Scientist: The target is a DUF6252 family protein from Pedobacter, possibly just one domain of it: NGEVWLPKGGLLDQKLDLTYDPTYAGGSFGIFANRLLSSEDKMKLSIGLTGVNKTGTYYFNNNGVIYRNSKSDCYYFENRIVSGSLTITKLDLINKFISGTFEFKLEKSGCPIINATQGRFDLKIE

The starting binder is a nanobody, numbered sequentially along its chain: QVQLVESGGGLVQAGGSLRLSCAASGLTYNFYLEGWFRQAPGKEREFVAAIDKSGDTDYADSVKGRFTISRDNSKNTQYLQMNSLKPEDTAVYYCAAQTFSPDAPNDFFLYWGQGTQVTVSS

Predicted complex (target, then binder):
Amino acid sequence: NGEVWLPKGGLLDQKLDLTYDPTYAGGSFGIFANRLLSSEDKMKLSIGLTGVNKTGTYYFNNNGVIYRNSKSDCYYFENRIVSGSLTITKLDLINKFISGTFEFKLEKSGCPIINATQGRFDLKIE
Amino acid sequence: QVQLVESGGGLVQAGGSLRLSCAASGLTYNFYLEGWFRQAPGKEREFVAAIDKSGDTDYADSVKGRFTISRDNSKNTQYLQMNSLKPEDTAVYYCAAQTFSPDAPNDFFLYWGQGTQVTVSS
Repeated sequence: NGEVWLPKGGLLDQKLDLTYDPTYAGGSFGIFANRLLSSEDKMKLSIGLTGVNKTGTYYFNNNGVIYRNSKSDCYYFENRIVSGSLTITKLDLINKFISGTFEFKLEKSGCPIINATQGRFDLKIE
Repeated sequence: QVQLVESGGGLVQAGGSLRLSCAASGLTYNFYLEGWFRQAPGKEREFVAAIDKSGDTDYADSVKGRFTISRDNSKNTQYLQMNSLKPEDTAVYYCAAQTFSPDAPNDFFLYWGQGTQVTVSS
């Protein structure tokens, strides 16, 4: 597996699933990351974009990032993105390899601010 | 367009059980995340349970140990088994599914059903 951004230096990178279909929606791209430290300490992150057909920076809209940490009832879905982007630094369709970085900020009233910086991925497309 | 249809809601006495179903149609891609949310009168919609593409589950603290989410891929249907129901579980329950949509930019789209009422009497 490739490297996965963690909001804090977790001991285990658990599971990352990356999808990319260059023939759909102008290039559909998704990242699903799970970090499992214990049955009661899970992190789930879902990132999605369309129009991804070349290297460059893409900005998230309302549903482009969904985040959950199981230690709270704070679930960041639907219109929680304050800012965020994902940058594709390598898009190699011959070797089926995608690399890049991401960052985002999520806010929900009554919940902690989620501020992801220095996110990165470097994965082979299946 | 993706359409989600819930069923299985109703009136039940405290301590009872219900099983909700959410059938999906019109999908272009496999679901990446599926789940249940609920909304009680005067409250914001809150998370109940989710199951991801790999089958890993997650639950709100208030329902852990009582509710179980599952998925039958052959029927494109997810289920929420609700046991040991309490009056505070009374709400409209919505299923949701995250998948790509050709019609929306930046399109991890969270689709919603119309909702099914669950009422738990004391």

What does the site look like?

Colleague: It is a face of strands bordered by loops. The target offers aromatic residues (Y24, F32, Y75, F77), small ones (G30, G48) and basic ones (K42, K44, R68). The binder's CDR2 supplies salt bridges, while CDR3 and the framework do most of the packing. Every structure and outcome here is a computed prediction, with no lab measurement behind it.

Scientist: Each mutant is compared with the parent, the best design so far. What does P105->W do in CDR3?

Colleague: The ranking hardly moves. Proline only grazes the target's T50 and N61, and tryptophan, for all its bulk, merely adds a brush with Y24. The parent stays.

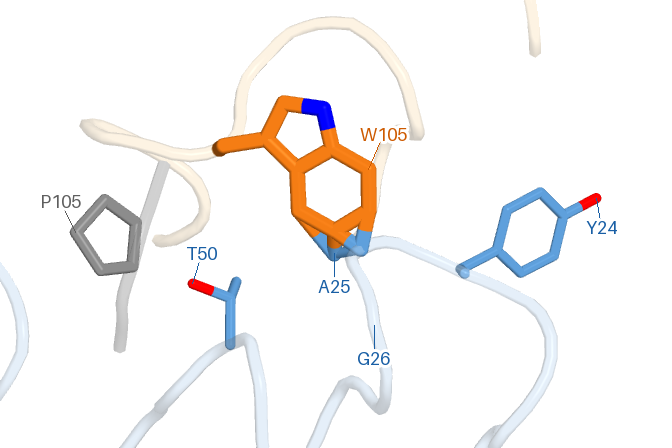
P105->W near target Y24 and T50, with the old binder laid onto the new pose; old side chains are gray, new ones orange and target residues blue. These views use one predicted model apiece and draw its polar contacts as dashes; the text counts only contacts that most of the models share.

Scientist: How about D58->I in CDR2 with N106->R in CDR3?

Colleague: That mutant ranks lower, and its pose is too uncertain to read. In the parent, D58 forms a salt bridge with the target's R68, and N106 has a backbone hydrogen bond to target T50. Isoleucine cannot pair with a charge, which may matter, but either mutation could be responsible.

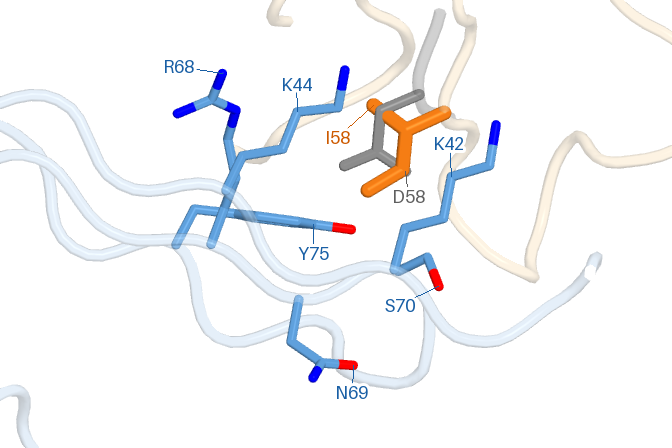
D58->I beside target K44 and R68.

Scientist: And Q98->G, F100->S and D107->W, all in CDR3?

Colleague: They are expected to reduce affinity, and no reliable pose emerges. The parent's Q98 hydrogen-bonds to target S46 and rests on I66, its F100 lies against target Y24 and S28, and its D107 skims T50. Shrinking the first two plausibly sacrifices packing, though the effects cannot be separated.

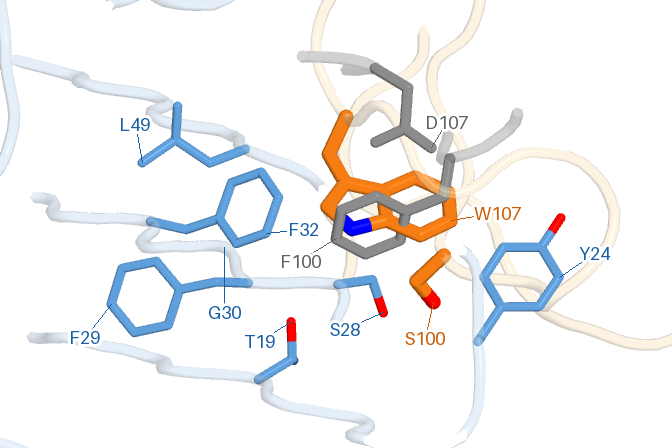
D107->W and F100->S near target Y24, S28 and L49, with the mutant laid onto the parent's pose.

Scientist: What about F100->L with P102->Q in the same loop?

Colleague: The modelled interaction is about as strong as before. Leucine has only a light touch on the target's Y24 and S28, while glutamine takes over proline's packing on Y24. The pair is tolerated, but isn't carried forward.

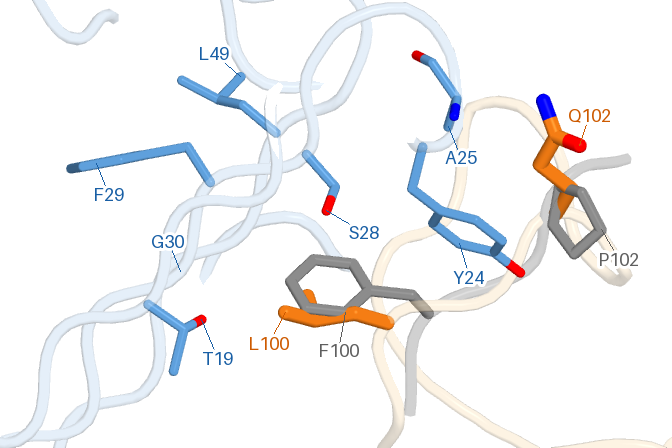
F100->L and P102->Q near target Y24 and S28.

Scientist: Suppose we combine D52->N in CDR2 with F100->R.

Colleague: The modelled interaction gets weaker, with no trustworthy placement of the binder. The parent's D52 hydrogen-bonds to target N34 and pairs with K44. This mutant removes that charge and also puts a positive one where a ring lay against target Y24, so the cause is unclear.

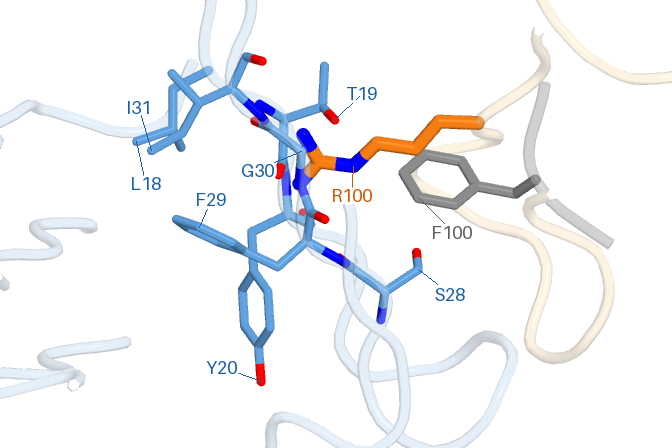
F100->R near target S28, F29 and G30, with the mutant laid onto the parent's pose.

Scientist: What happens with Y32->F in CDR1 and Q98->W?

Colleague: This mutant ranks higher and becomes the parent. The binder's new F32 keeps its contact with the target's own F32 and adds G30. W98 gives up the hydrogen bond to target S46, but spans I66 and F77. Nonpolar rings seem to suit these greasy surfaces, although neither mutation can be credited alone. Elsewhere, binder D52 loses its bond to target N34.

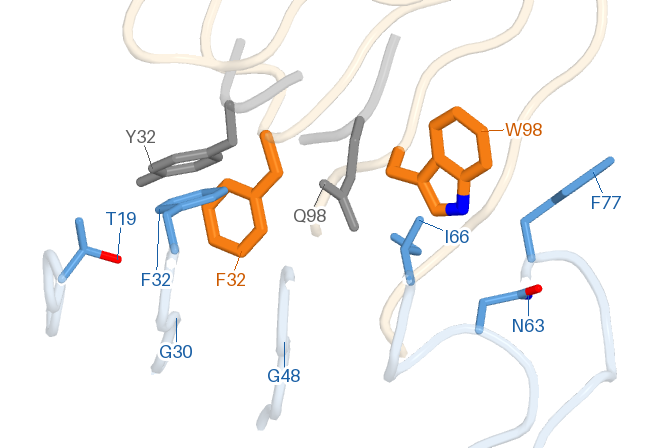
Y32->F and Q98->W among target G30, F32, I66 and F77.

Scientist: From there, D58->G with F108->L in CDR3?

Colleague: The pair is expected to reduce affinity, and the pose is unresolved. Glycine cannot keep D58's salt bridge to the target's R68. Leucine replaces a ring that sat on target G48, N63 and I66, but without a pose its fit is unknown.

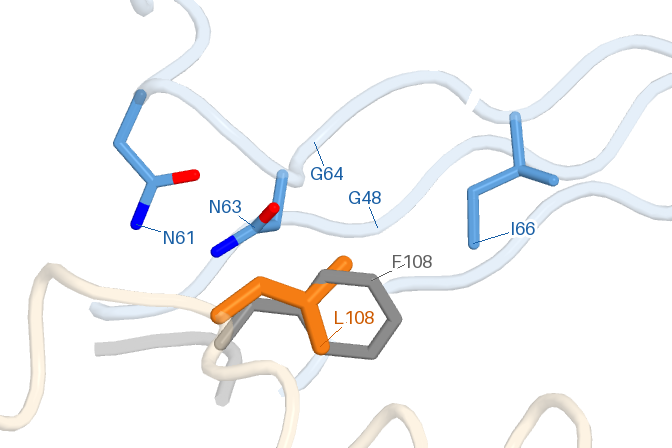
F108->L near target G48, N63 and I66.

Scientist: What does D52->N do by itself?

Colleague: The modelled interaction gets much stronger, making this the new parent. D52 had been left with only faint contact to the target's N34 and K44, whereas asparagine packs against target F32. Binder N30 also settles on target Y24. A neutral amide is probably easier to bury beside a ring than a poorly paired charge. That casts suspicion on F100->R in the earlier pair, though the parent was different then.

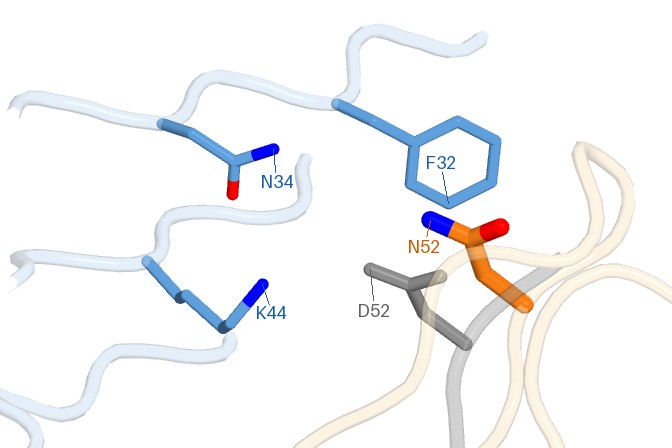
D52->N beside target F32, N34 and K44.

Scientist: How do A50->E in CDR2 and L110->W in CDR3 fare?

Colleague: They rank lower, despite new contacts. Alanine scarcely reached the target's Y75; glutamate hydrogen-bonds to it and pairs with K44. Tryptophan trades leucine's contact with target N63 for I66 and F77, keeping E78. But binder F32 comes off target S46 and I47, and binder L33 off I66, so the larger side chains may disturb packing nearby.

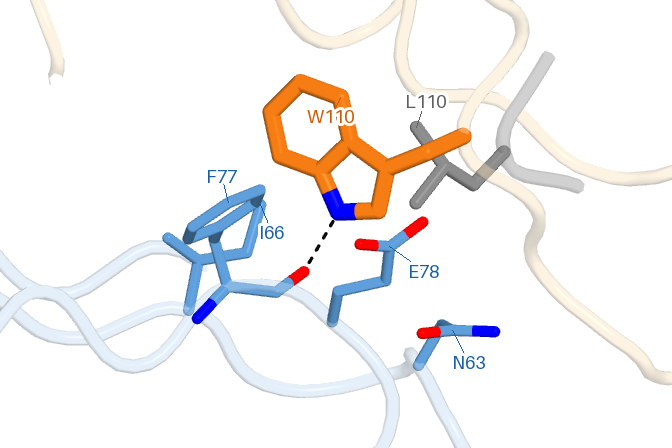
L110->W among target N63, I66, F77 and E78.

Scientist: And L110->Y alone?

Colleague: Here the modelled interaction weakens, so the parent stays. Tyrosine keeps the target's N63 and E78, adds I66 and F77, and hydrogen-bonds to the E78 backbone. Meanwhile, binder F108 loses its backbone bond to target N61 and its packing on G64. In this setting, the two rings may compete for room.

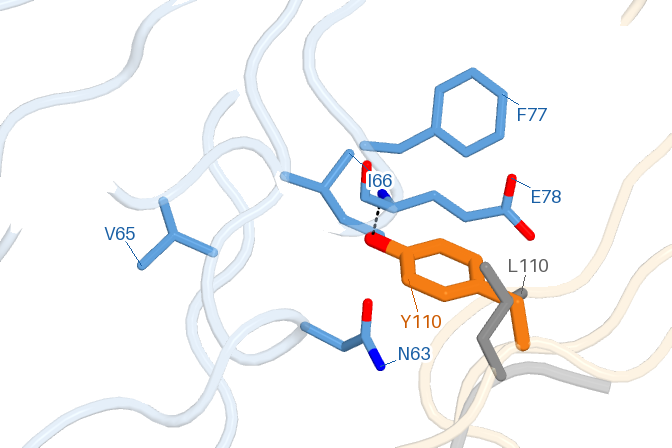
L110->Y among target N63, I66, F77 and E78.

Scientist: What about S54->I in CDR2 together with F108->L?

Colleague: That combination is expected to enhance affinity, and both mutations carry forward. Isoleucine packs on the target's D17 and F32, which serine only brushed, plausibly covering more of the ring. L108 retains phenylalanine's contacts with target G48, N63 and G64, while its backbone bond moves from N61 to N63. So leucine can fit here, hinting that D58->G was the earlier problem, but its own contribution isn't isolated.

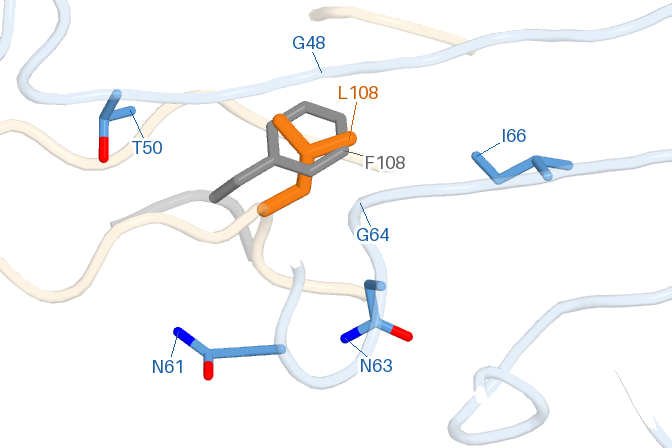
F108->L against target G48, N63 and G64.

Scientist: Now take A104->P, P105->G and L110->Y, all in CDR3.

Colleague: The mutant ranks higher and takes over as parent. P104 lies on the target's A25 and G26, where alanine made no lasting contact. G105 forms backbone hydrogen bonds to target T50 and N61, which proline only grazed. Glycine brings flexibility and the backbone NH that proline lacks, probably letting the loop lie closer. Y110 packs on target N63 and E78, where leucine touched F77 and E78. Tyrosine ranked lower alone, so it may depend on the changed loop or just be carried along.

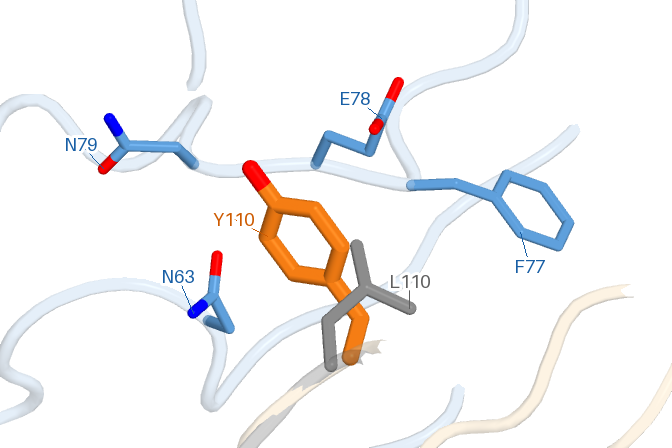
L110->Y near target N63, F77 and E78.

Scientist: Does N30->Y in CDR1 change anything?

Colleague: Predicted affinity is essentially unchanged, and the parent stays. Tyrosine keeps asparagine's packing on the target's Y24 and adds packing and a hydrogen bond with D21. The contacts don't explain why this brings no gain.

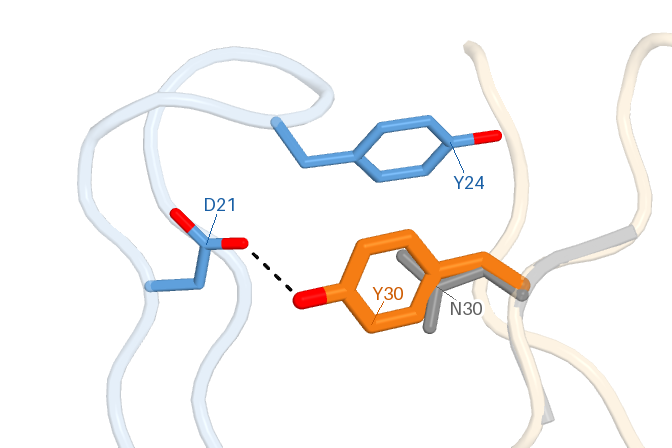
N30->Y beside target D21 and Y24.

Scientist: How about D58->E, F100->Y and P104->H?

Colleague: Together they weaken the modelled interaction. Glutamate preserves the salt bridge to the target's R68. Tyrosine keeps most of phenylalanine's contacts, exchanging target G48 for L49 and bonding to the F29 backbone. Histidine, however, loses proline's seat on target A25 and G26, and binder L33 leaves target I66 and F77. That lost packing may outweigh the new bond.

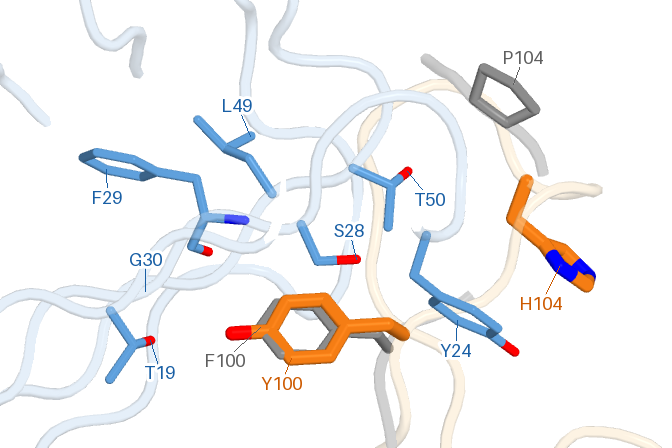
F100->Y and P104->H near target Y24, F29 and T50.

Scientist: And S101->R with G105->E in CDR3?

Colleague: This mutant ranks far lower, and the pose shifts. Serine made only glancing contacts, whereas arginine pairs with the target's D21 and packs on Y24. But glutamate loses glycine's backbone bonds to target T50 and N61, and CDR1 loses contacts with target Y24 and I47. The new salt bridge seems poor compensation for an unseated loop.

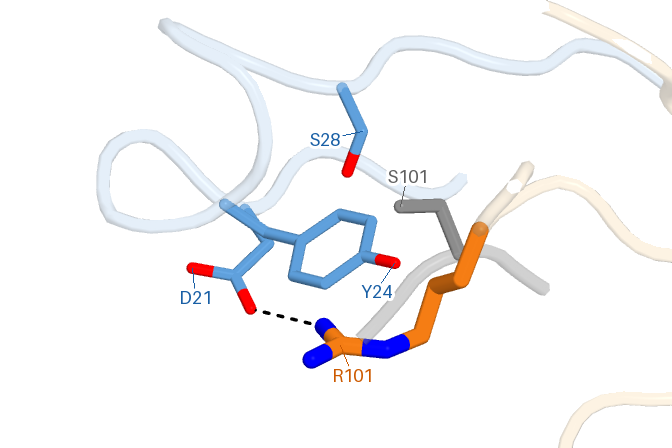
S101->R near target D21 and Y24, with the old binder laid onto the new pose.

Scientist: What do F100->M and G105->I do?

Colleague: They are expected to reduce affinity. Methionine holds on to the target's G48 and T50 but misses Y24, S28 and F29. Isoleucine, like glutamate, makes no stable contact at binder position 105. Tryptophan was tolerated there before glycine's backbone bonds existed, so I infer that a side chain costs something once the loop lies close. Methionine may share the blame.

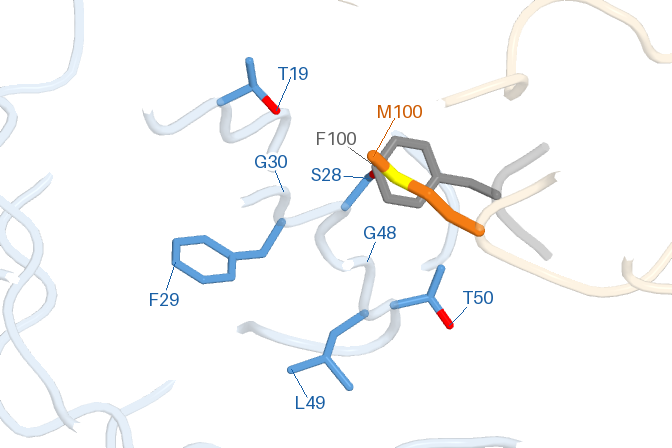
F100->M near target S28, F29, G48 and T50.

Scientist: What about N30->D?

Colleague: It ranks about level with the parent, which is retained. Aspartate drops the contact with the target's Y24, and binder T28 loses its backbone bond there too. Since tyrosine also made little difference, position 30 appears to contribute little.

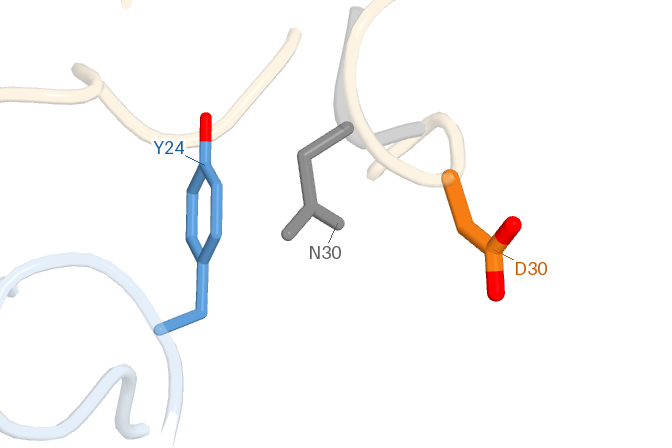
N30->D near target Y24.

Scientist: And D58->E with S101->Q and P104->S?

Colleague: The modelled interaction is weaker. Glutamate again pairs with the target's R68, but binder T57 and Y59 lose their backbone bonds to target K44 and R68, perhaps because of its extra length. Q101 touches the target as lightly as serine did. S104 hydrogen-bonds to target T50 but abandons A25 and G26. No single mutation can be singled out.

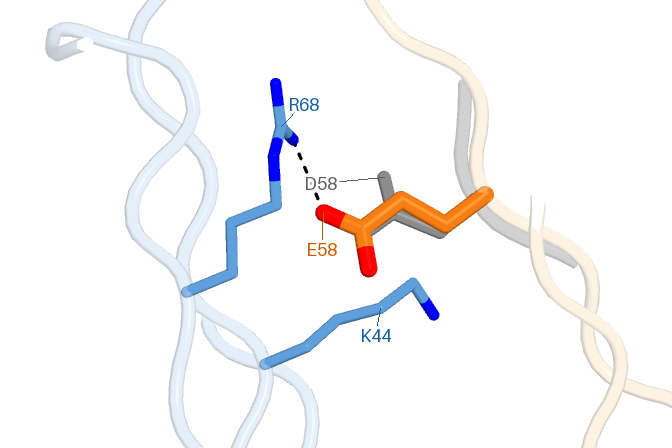
D58->E beside target K44 and R68.

Scientist: Which design is best overall?

Colleague: The one carrying Y32->F, D52->N, S54->I, Q98->W, A104->P, P105->G, F108->L and L110->Y. It ranks far higher than the start, and its interface is predicted with confidence: QVQLVESGGGLVQAGGSLRLSCAASGLTYNFFLEGWFRQAPGKEREFVAAINKIGDTDYADSVKGRFTISRDNSKNTQYLQMNSLKPEDTAVYYCAAWTFSPDPGNDLFYYWGQGTQVTVSS

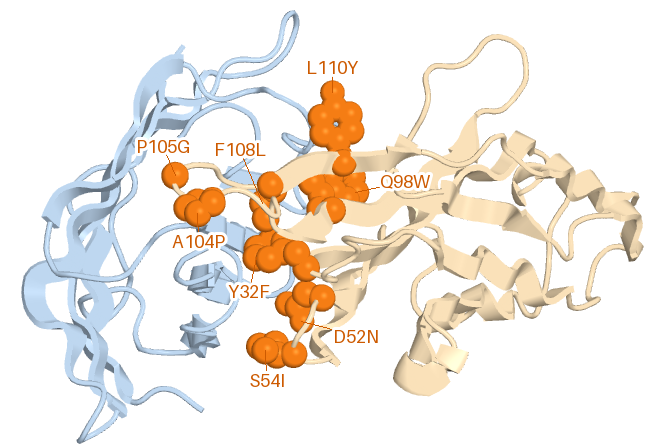
The whole final complex, with the target pale blue, the binder pale orange and side chains that differ from the start as orange spheres.

Scientist: So what does this target want from a binder?

Colleague: The predictions favor nonpolar packing across the middle: binder F32 on target F32 and S46 through G48, W98 on target I66 and F77, and F100 between target Y24 and T50. Next to the target's F32, they favor neutral binder residues, N52 and I54, with D52->N the clearest single gain. Acids suit the basic edge, where binder D56 and D58 pair with target K44 and R68. Every mutant replacing D58 ranks lower, though each has other mutations too.

In CDR3, the predictions favor P104 and G105, with the backbone running along target T50 and N61 through G64, and L108 resting on target G48. They argue against adding a side chain at 105 in that loop, giving up P104, or putting rings at both 108 and 110. New salt bridges and hydrogen bonds are best avoided when they come at the cost of existing packing or backbone bonds.